The target is a glycosyltransferase from Bacillota: MRKLKILFITKDFSNHLVKDSYYFSNELSKITDLVLWHKSGNIREILNYLKFKPDFILLNDMRPTRCPKITGLSRLNIPFGIIMHDLHYRPSDRIKFVRDNNVKYIFSIYRDEFYRRFPNLKNRMYWIPHFIDPNTFKDYGLPKTINYLMMGAIASTYPLRTKMLSVMRTEPGFVYHKHPGYRNIVNPKEFAGETYAKEINRSKIFLTDGLIYHYPVMKYYEVLGCNTLLLAPKSKELTDLGFISGKHFVSVNRKDFLQKSRYYLTHEKERKEISKNGFEMVHFKHSAAQRALQFVQMVEKILKK

The starting design is a 64-residue minibinder: MSLAEKMEKERKEFMKLFKSGKIKNEKDLEAFIKEVEKKYGGSESYIPYLRDFFTLLFNYLKRR

Predicted structure:
Amino acid sequence: MRKLKILFITKDFSNHLVKDSYYFSNELSKITDLVLWHKSGNIREILNYLKFKPDFILLNDMRPTRCPKITGLSRLNIPFGIIMHDLHYRPSDRIKFVRDNNVKYIFSIYRDEFYRRFPNLKNRMYWIPHFIDPNTFKDYGLPKTINYLMMGAIASTYPLRTKMLSVMRTEPGFVYHKHPGYRNIVNPKEFAGETYAKEINRSKIFLTDGLIYHYPVMKYYEVLGCNTLLLAPKSKELTDLGFISGKHFVSVNRKDFLQKSRYYLTHEKERKEISKNGFEMVHFKHSAAQRALQFVQMVEKILKK
Amino acid sequence: MSLAEKMEKERKEFMKLFKSGKIKNEKDLEAFIKEVEKKYGGSESYIPYLRDFFTLLFNYLKRR
Repeated sequence: MRKLKILFITKDFSNHLVKDSYYFSNELSKITDLVLWHKSGNIREILNYLKFKPDFILLNDMRPTRCPKITGLSRLNIPFGIIMHDLHYRPSDRIKFVRDNNVKYIFSIYRDEFYRRFPNLKNRMYWIPHFIDPNTFKDYGLPKTINYLMMGAIASTYPLRTKMLSVMRTEPGFVYHKHPGYRNIVNPKEFAGETYAKEINRSKIFLTDGLIYHYPVMKYYEVLGCNTLLLAPKSKELTDLGFISGKHFVSVNRKDFLQKSRYYLTHEKERKEISKNGFEMVHFKHSAAQRALQFVQMVEKILKK
Repeated sequence: MSLAEKMEKERKEFMKLFKSGKIKNEKDLEAFIKEVEKKYGGSESYIPYLRDFFTLLFNYLKRR
């Protein structure tokens, strides 16, 4: 049995507040011969220094917050691809990067917004959605002492979340925590990793939205992974990912989130049944291990061509 | 034992059985999946997900 050889070019997220790429690389290393590279440079010089001949090279986006700057990609004979995170971030620069570097393989976290923004690139797209680390986002068995929890940014791109905050803040047992930022951890009290997962665990109901772009954002995975009832918008993309309204989470809109919040607060049996279904689905279908397997299957299809 | 720990245990067992030649075809894969389903015969909602995971793992290992 010969392991697939992968070079993953990414910033180092091992001490970052958002650790999704770190979890992914850990699971990928279990089934591949994986080398990580964290520095900017010319790809030929990097390969010569490493003395490593990968089967496939993966870049963690073109964003400087995710990936060091790599040059020489347009002349590279080794197959390579790029993960695309938030697609609304500099979409013209994304098109230019794909063109200038002859990017043939795009691993998009979001499907429907990719099709809408980049229709001419649809045939280069491989859908690699979000996932959880099940050792971090799990049921800790903590008492649920928070009635309603919201966490995250408030901005013009989150009009439903803004409405939720303004209405829910007077409800008994409502808690809101601001987003701590996309950076390395410098304060152990910050809600990241295990601390973040435990706070979700302490809540009976979590409310969020998916931006104006209707993204299946990370919170759908994280909240379900913590066995907490999620109230958030539904979408076809979420349904195709296996997030079924009324079974795994409760779908809400501007008109009904307050009524549904109050209903599920007092209907413990229904609340726990839905959260349990979501917990099981996410842990089995959307773990970092599952995603790593799906990724290597995609790479093998690419290499077979 | 957490759900994650149970799944990691079954993944390691699958790897062991595959490397020893005891899982070599789709019939053997089906038998393994059915044993895991029987062992953890809780909510039926997770059974299709469990099947998907080991099907992907088997197909990857078979090609390598």

All structures and outcomes below are predictions from a structural model, plausible but never measured.

## Variant 1: M15L

What happens if the binder's Met15, which only grazes target Met1 from the first helix, becomes leucine? The modelled interaction gets weaker, so the starting design remains the parent sequence. Leu15 finds no lasting contact, and elsewhere binder Arg63 loses its salt bridge to target Glu300. That loss may contribute, though its link to the edit is unclear.

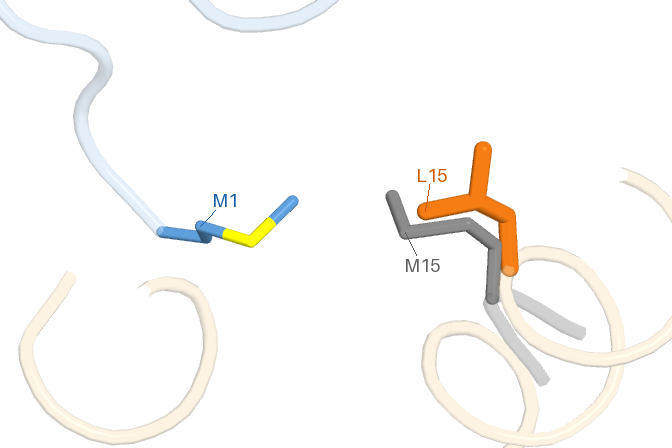
M15L near target Met1, with the old side chain in gray, the new one in orange and the target in blue. Throughout, dashed lines are the polar contacts of just the one model drawn; only those that persist from model to model count as bonds in the text.

## Variant 2: F53L

Can leucine stand in for Phe53, which reaches from the binder's third helix to target Ala289, Gln290 and Leu293? The variant is inferior by the score and is dropped. The model cannot place it reliably, so there are no new contacts to read. Leucine is still hydrophobic, but it may be too small to cover this patch as a broad aromatic ring does.

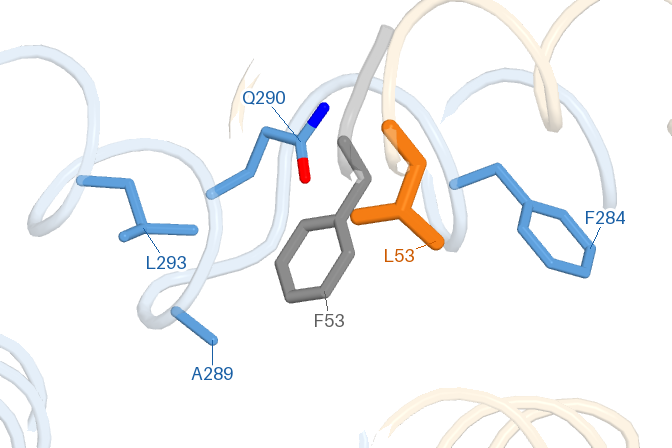
F53L with target Phe284, Ala289, Gln290 and Leu293.

## Variant 3: E10A+Y40L

Neither Glu10 nor Tyr40 of the binder touches the target consistently, so does changing them to alanine and leucine matter? The modelled interaction gets stronger, and both edits enter the parent sequence.

Ala10 makes no stable contact, but Leu40, on the second helix, now rests against target Phe284. Binder Leu50 joins it there, and binder Arg11 meets target Lys30. A fuller hydrophobic enclosure of the Phe284 ring is a plausible explanation, although neither edit is tested alone.

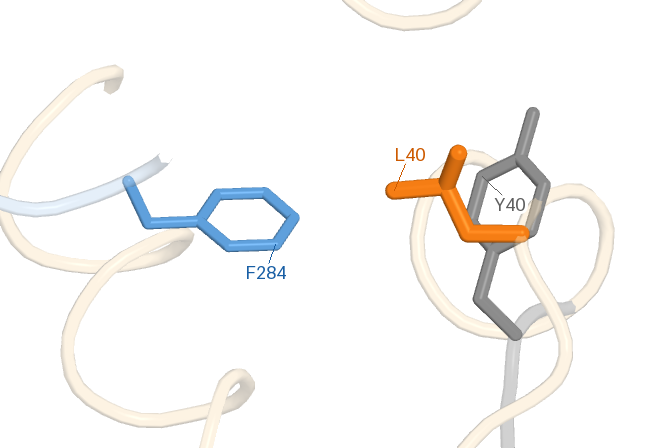
Y40L beside target Phe284.

## Variant 4: E44G

What does glycine do in place of Glu44, a binder loop residue with no regular partner on the target? This variant is superior by the score, and E44G is carried forward. Gly44 has no partner either, so the contacts do not explain the gain. Glycine can adopt backbone angles that strain other residues, which might ease the turn into the third helix.

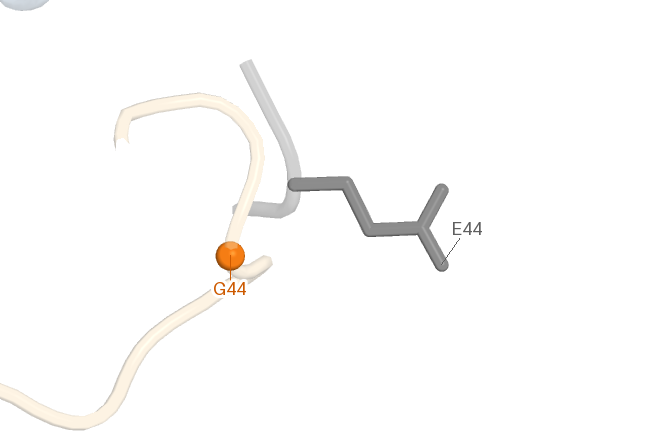
E44G, with no target residue near enough to draw.

## Variant 5: M7I+E8D

Binder Met7 lies against target Phe284, while binder Glu8 forms a salt bridge with target Lys30 and sits near the like charge of target Glu27. How do isoleucine and aspartate fare in their places? The modelled interaction weakens, and neither edit is kept.

Ile7 touches target His283 and Phe284, but Asp8 hardly reaches target Lys30, probably because it is a carbon shorter than glutamate. Binder Leu56 and Leu61 gain contacts while binder Ala4, Arg11 and Phe18 lose theirs. The missing salt bridge is one suspect, but either edit could be responsible.

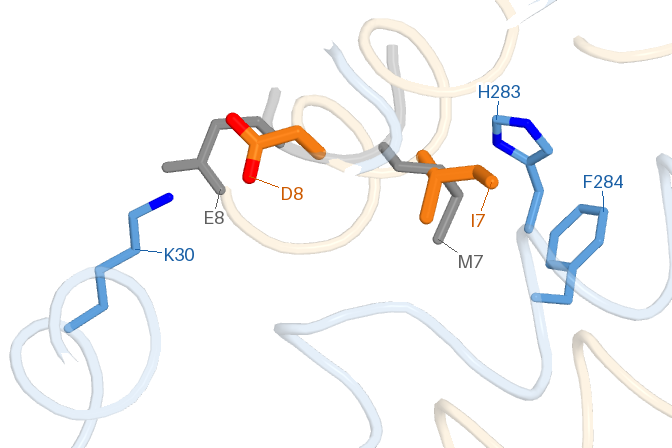
M7I+E8D with target Lys30, His283 and Phe284.

## Variant 6: M7I

What if isoleucine replaces binder Met7, next to target Phe284, and nothing else changes? By the score, the result is inferior to the parent sequence, which stays in place. Ile7 still meets target Phe284, and binder Arg64 adds a contact with target Met1, so no lost contact accounts for the decline. Flexible methionine may fit the ring better than isoleucine, which branches close to the backbone and is less comfortable in a helix.

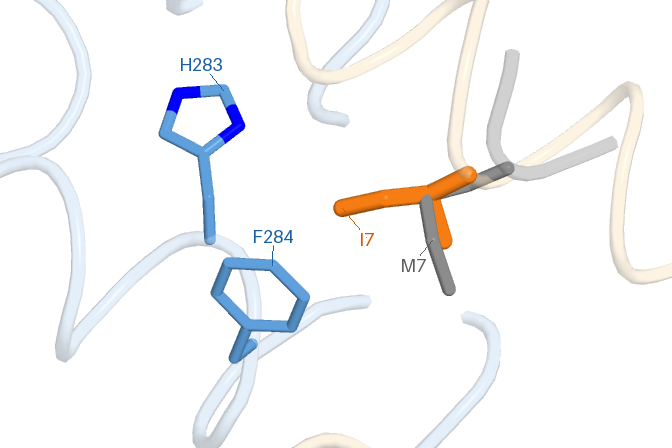
M7I beside target His283 and Phe284.

## Variant 7: M7I+M15L

In the parent sequence, binder Met7 touches target Phe284 and binder Met15 has no stable contact. What comes of swapping them for isoleucine and leucine together? The modelled interaction gets much weaker, and the pair is discarded.

Ile7 reaches target His283 and Phe284, while Leu15 stays unengaged. Binder Ala4 and Phe18 let go of target Asn135 and Met1, and the backbone hydrogen bond joining binder Arg64 to target Arg2 disappears. Each edit has been unfavorable alone, so their costs may be accumulating.

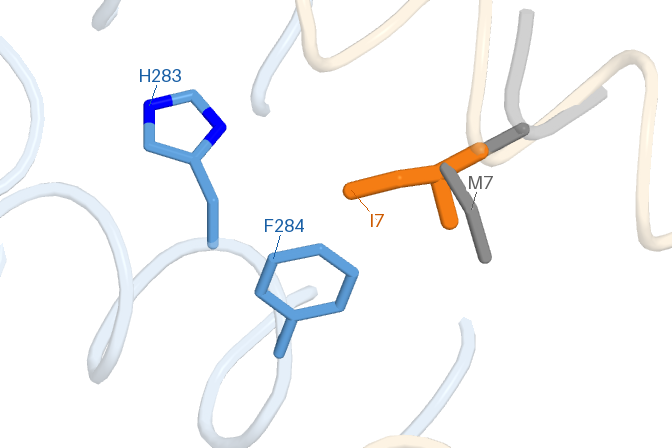
The M7I edit of this pair, with target His283 and Phe284.

## Variant 8: R64Q

The binder's terminal Arg64 hydrogen bonds to the backbone of target Arg2, leans on target Leu4 and forms a salt bridge with target Glu300. It also sits near the positive charge of that same Arg2, so how does neutral glutamine compare? It is inferior by the score, and Arg64 stays.

Gln64 only skims the target's first four residues and Glu300. Any relief from charge repulsion seems to be outweighed by losing the hydrogen bonds and salt bridge with nothing gained elsewhere.

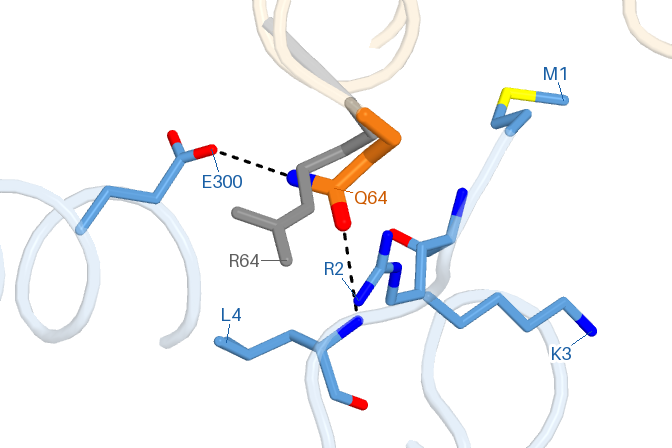
R64Q with target Met1, Arg2, Lys3, Leu4 and Glu300.

## Variant 9: S20E+F54Y

Does anything change when binder Ser20 and Phe54, both without a persistent target contact, become glutamate and tyrosine? The modelled interaction strengthens, and this variant becomes the parent sequence.

Neither new side chain engages the target, but binder Tyr60 now meets target Leu293, and binder Leu61 meets target Met1. The effect looks indirect, perhaps a small shift in how the third helix sits, and it cannot be assigned to either edit.

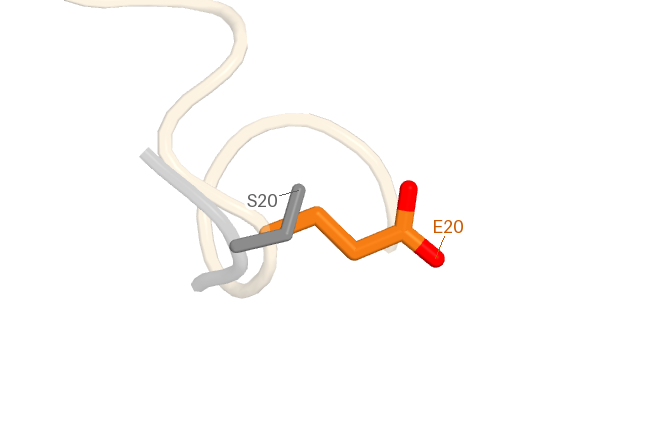
S20E, with no target residue within drawing distance.

## Variant 10: M7Y+F53L

Binder Met7 contacts target Phe284, and binder Phe53 covers target Ala289, Gln290 and Leu293. What if the first gains a ring as tyrosine and the second gives one up as leucine? The variant is far inferior by the score and is set aside.

Tyr7 has no lasting hold on the target, and Leu53 keeps target Gln290 and Leu293 but misses Ala289. Thinner hydrophobic packing at both sites probably explains the large drop.

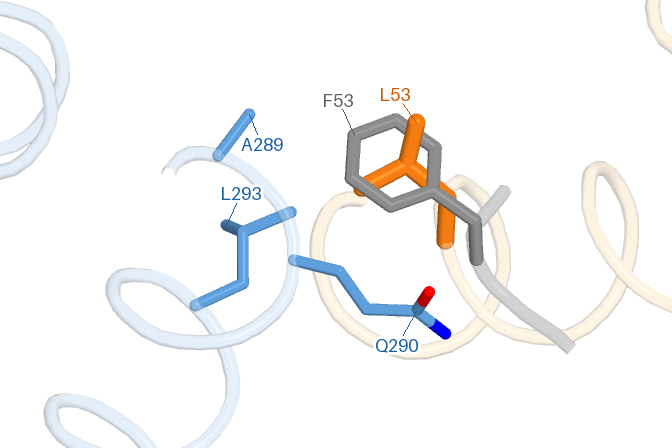
F53L with target Ala289, Gln290 and Leu293.

## Variant 11: M7I+M15L

How does M7I+M15L behave now that the parent sequence includes S20E+F54Y, with binder Met7 still on target Phe284 and binder Met15 still free of stable contacts? The modelled interaction again gets weaker, though less sharply, and both methionines stay.

Ile7 touches target His283 and Phe284, Leu15 has no partner, and binder Ala4 loses target Asn135. This time binder Arg64 keeps its backbone hydrogen bond, which might soften the penalty.

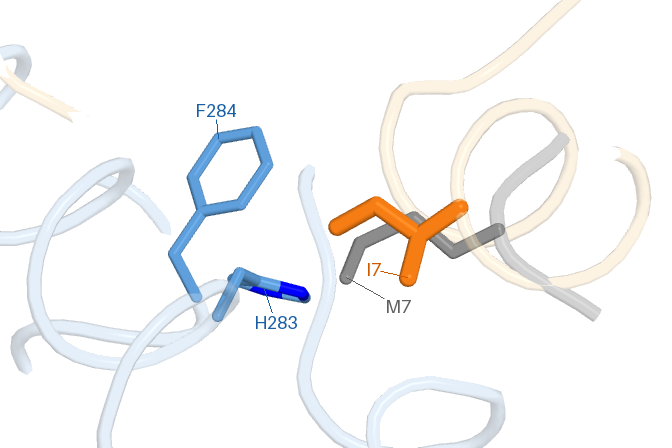
M7I next to target His283 and Phe284.

## Variant 12: M7I+L57F

What happens when isoleucine replaces binder Met7, on target Phe284, while phenylalanine replaces binder Leu57, on target Leu293? The score rates this variant inferior, leaving the parent sequence unchanged.

Ile7 adds target His283, but the larger Phe57 finds nothing beyond target Leu293. Binder Leu3 and Tyr46 gain contacts with target Glu280, including a hydrogen bond from the tyrosine, and binder Ala4 loses target Asn135. M7I alone is unfavorable, so the effect of L57F remains uncertain.

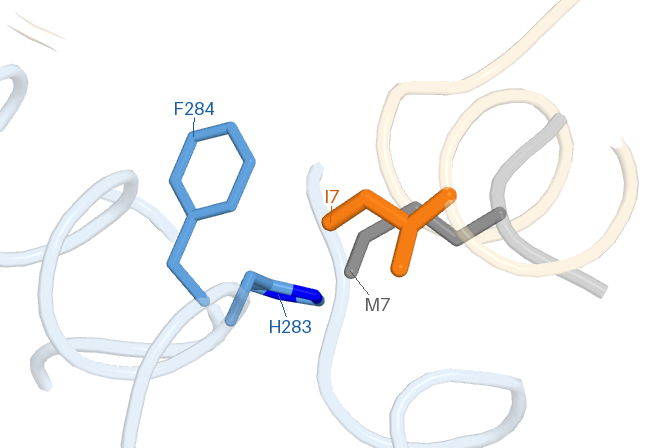
The M7I edit, drawn with target His283 and Phe284.

## Variant 13: L50F+Y60R

Binder Leu50 sits against target Phe284. Binder Tyr60 hydrogen bonds to the backbone of target Ile31 and nestles among target Ile31, Leu293, Val296 and Glu300. Do phenylalanine and arginine suit these two sites? The modelled interaction becomes far weaker, and both edits are dropped.

Phe50 still touches target Phe284. Arg60 keeps the hydrogen bond and adds a salt bridge to target Glu300, but gives up the packing against target Ile31 and Leu293. Binder Glu8 also loses its salt bridge to target Lys30. A new charge pair may be poor compensation for a well-seated ring, although extra bulk at binder position 50 could also be at fault.

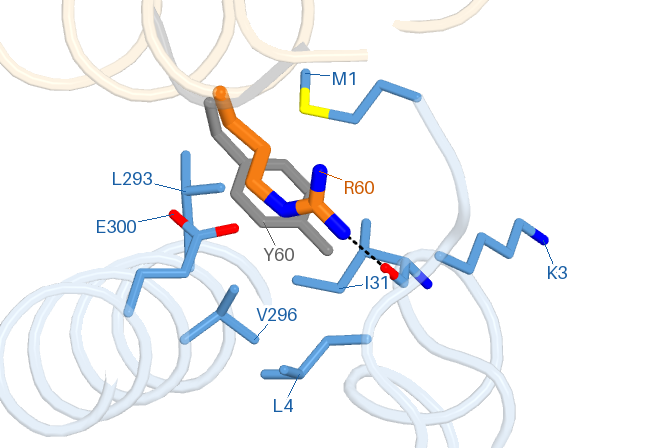
Y60R among target residues including Ile31, Leu293, Val296 and Glu300.

## Variant 14: R11Y+L61D

Binder Arg11 lies near the like charge of target Lys30, and binder Leu61 touches target Met1. What follows from making them tyrosine and aspartate? By the score this variant is greatly inferior, and it is not kept.

Its predicted placement is too uncertain to interpret. Aspartate favors helices less than leucine does and would put a charge beside a hydrophobic partner, but that is a guess, and the tyrosine may matter too.

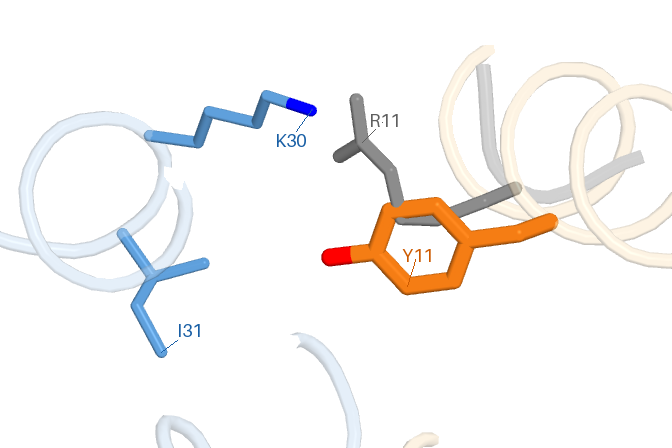
R11Y with target Lys30 and Ile31.

## Variant 15: M15L

Binder Met15 has no sustained target contact in the current parent sequence, so is it free to become leucine? The modelled interaction gets weaker, and methionine is retained. Leu15 makes no stable contact either, leaving the result unexplained by the interface. Methionine may help the binder's own helices fit together.

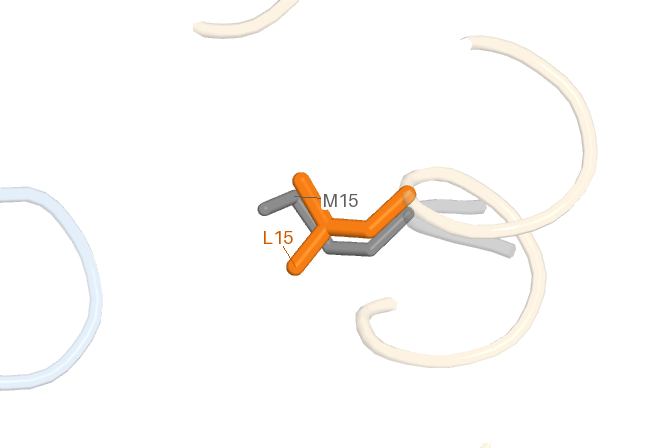
M15L, with no target residue close enough to show.

## Variant 16: L61A+R64E

Binder Leu61 touches target Met1, while binder Arg64 holds target Arg2, Leu4 and Glu300. What if the leucine shrinks to alanine and the arginine reverses its charge as glutamate? The modelled interaction stays about the same, and the parent sequence is kept.

Ala61 and Glu64 merely brush target Met1 and Arg2, respectively. Binder Tyr60, however, leaves target Leu293, settles against target Met1 and Leu4, and hydrogen bonds to the Leu4 backbone. This rearrangement may offset the lost contacts, a compensation not seen with R64Q.

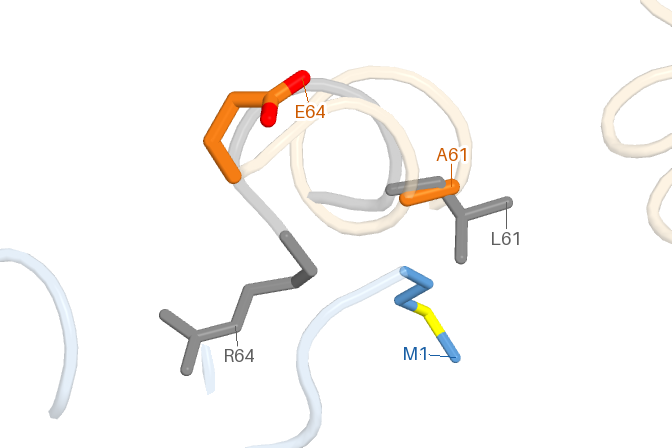
L61A+R64E near target Met1, with the old binder laid onto the new pose.

## What this target wants from a binder

The best design overall carries E10A+S20E+Y40L+E44G+F54Y: MSLAEKMEKARKEFMKLFKEGKIKNEKDLEAFIKEVEKKLGGSGSYIPYLRDFYTLLFNYLKRR

Its modelled interaction is much stronger than that of the starting design, and its interface is predicted with confidence.

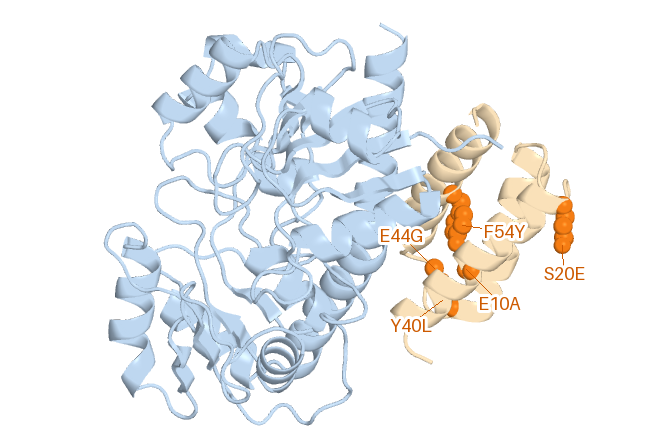
The final complex, with the target in pale blue, the binder in pale orange and the side chains changed from the start as orange spheres.

The predictions favor a hydrophobic cluster around target Phe284, built from binder Leu3, Met7, Leu40, Tyr46, Tyr49 and Leu50. Flexible methionine is preferred at position 7, where every variant with isoleucine or tyrosine falls behind. A second patch, around target Leu293, takes the binder's aromatic Phe53 and Tyr60 along with Leu56 and Leu57, and the tyrosine also supplies a hydrogen bond to the target backbone.

Around these patches, the favored design pairs binder Glu8 with target Lys30, binder Ser45 with target Glu280, and binder Arg63 and Arg64 with target Glu300. Arg64 appears replaceable when other contacts compensate. Away from direct contact, the predictions favor glycine at binder position 44, methionine at 15, and Glu20 with Tyr54 as a pair.

They argue against shrinking binder Phe53 to leucine and against R64Q alone. Aspartate at binder position 8 or 61 and arginine at 60 also deserve caution, though each appears only alongside another edit.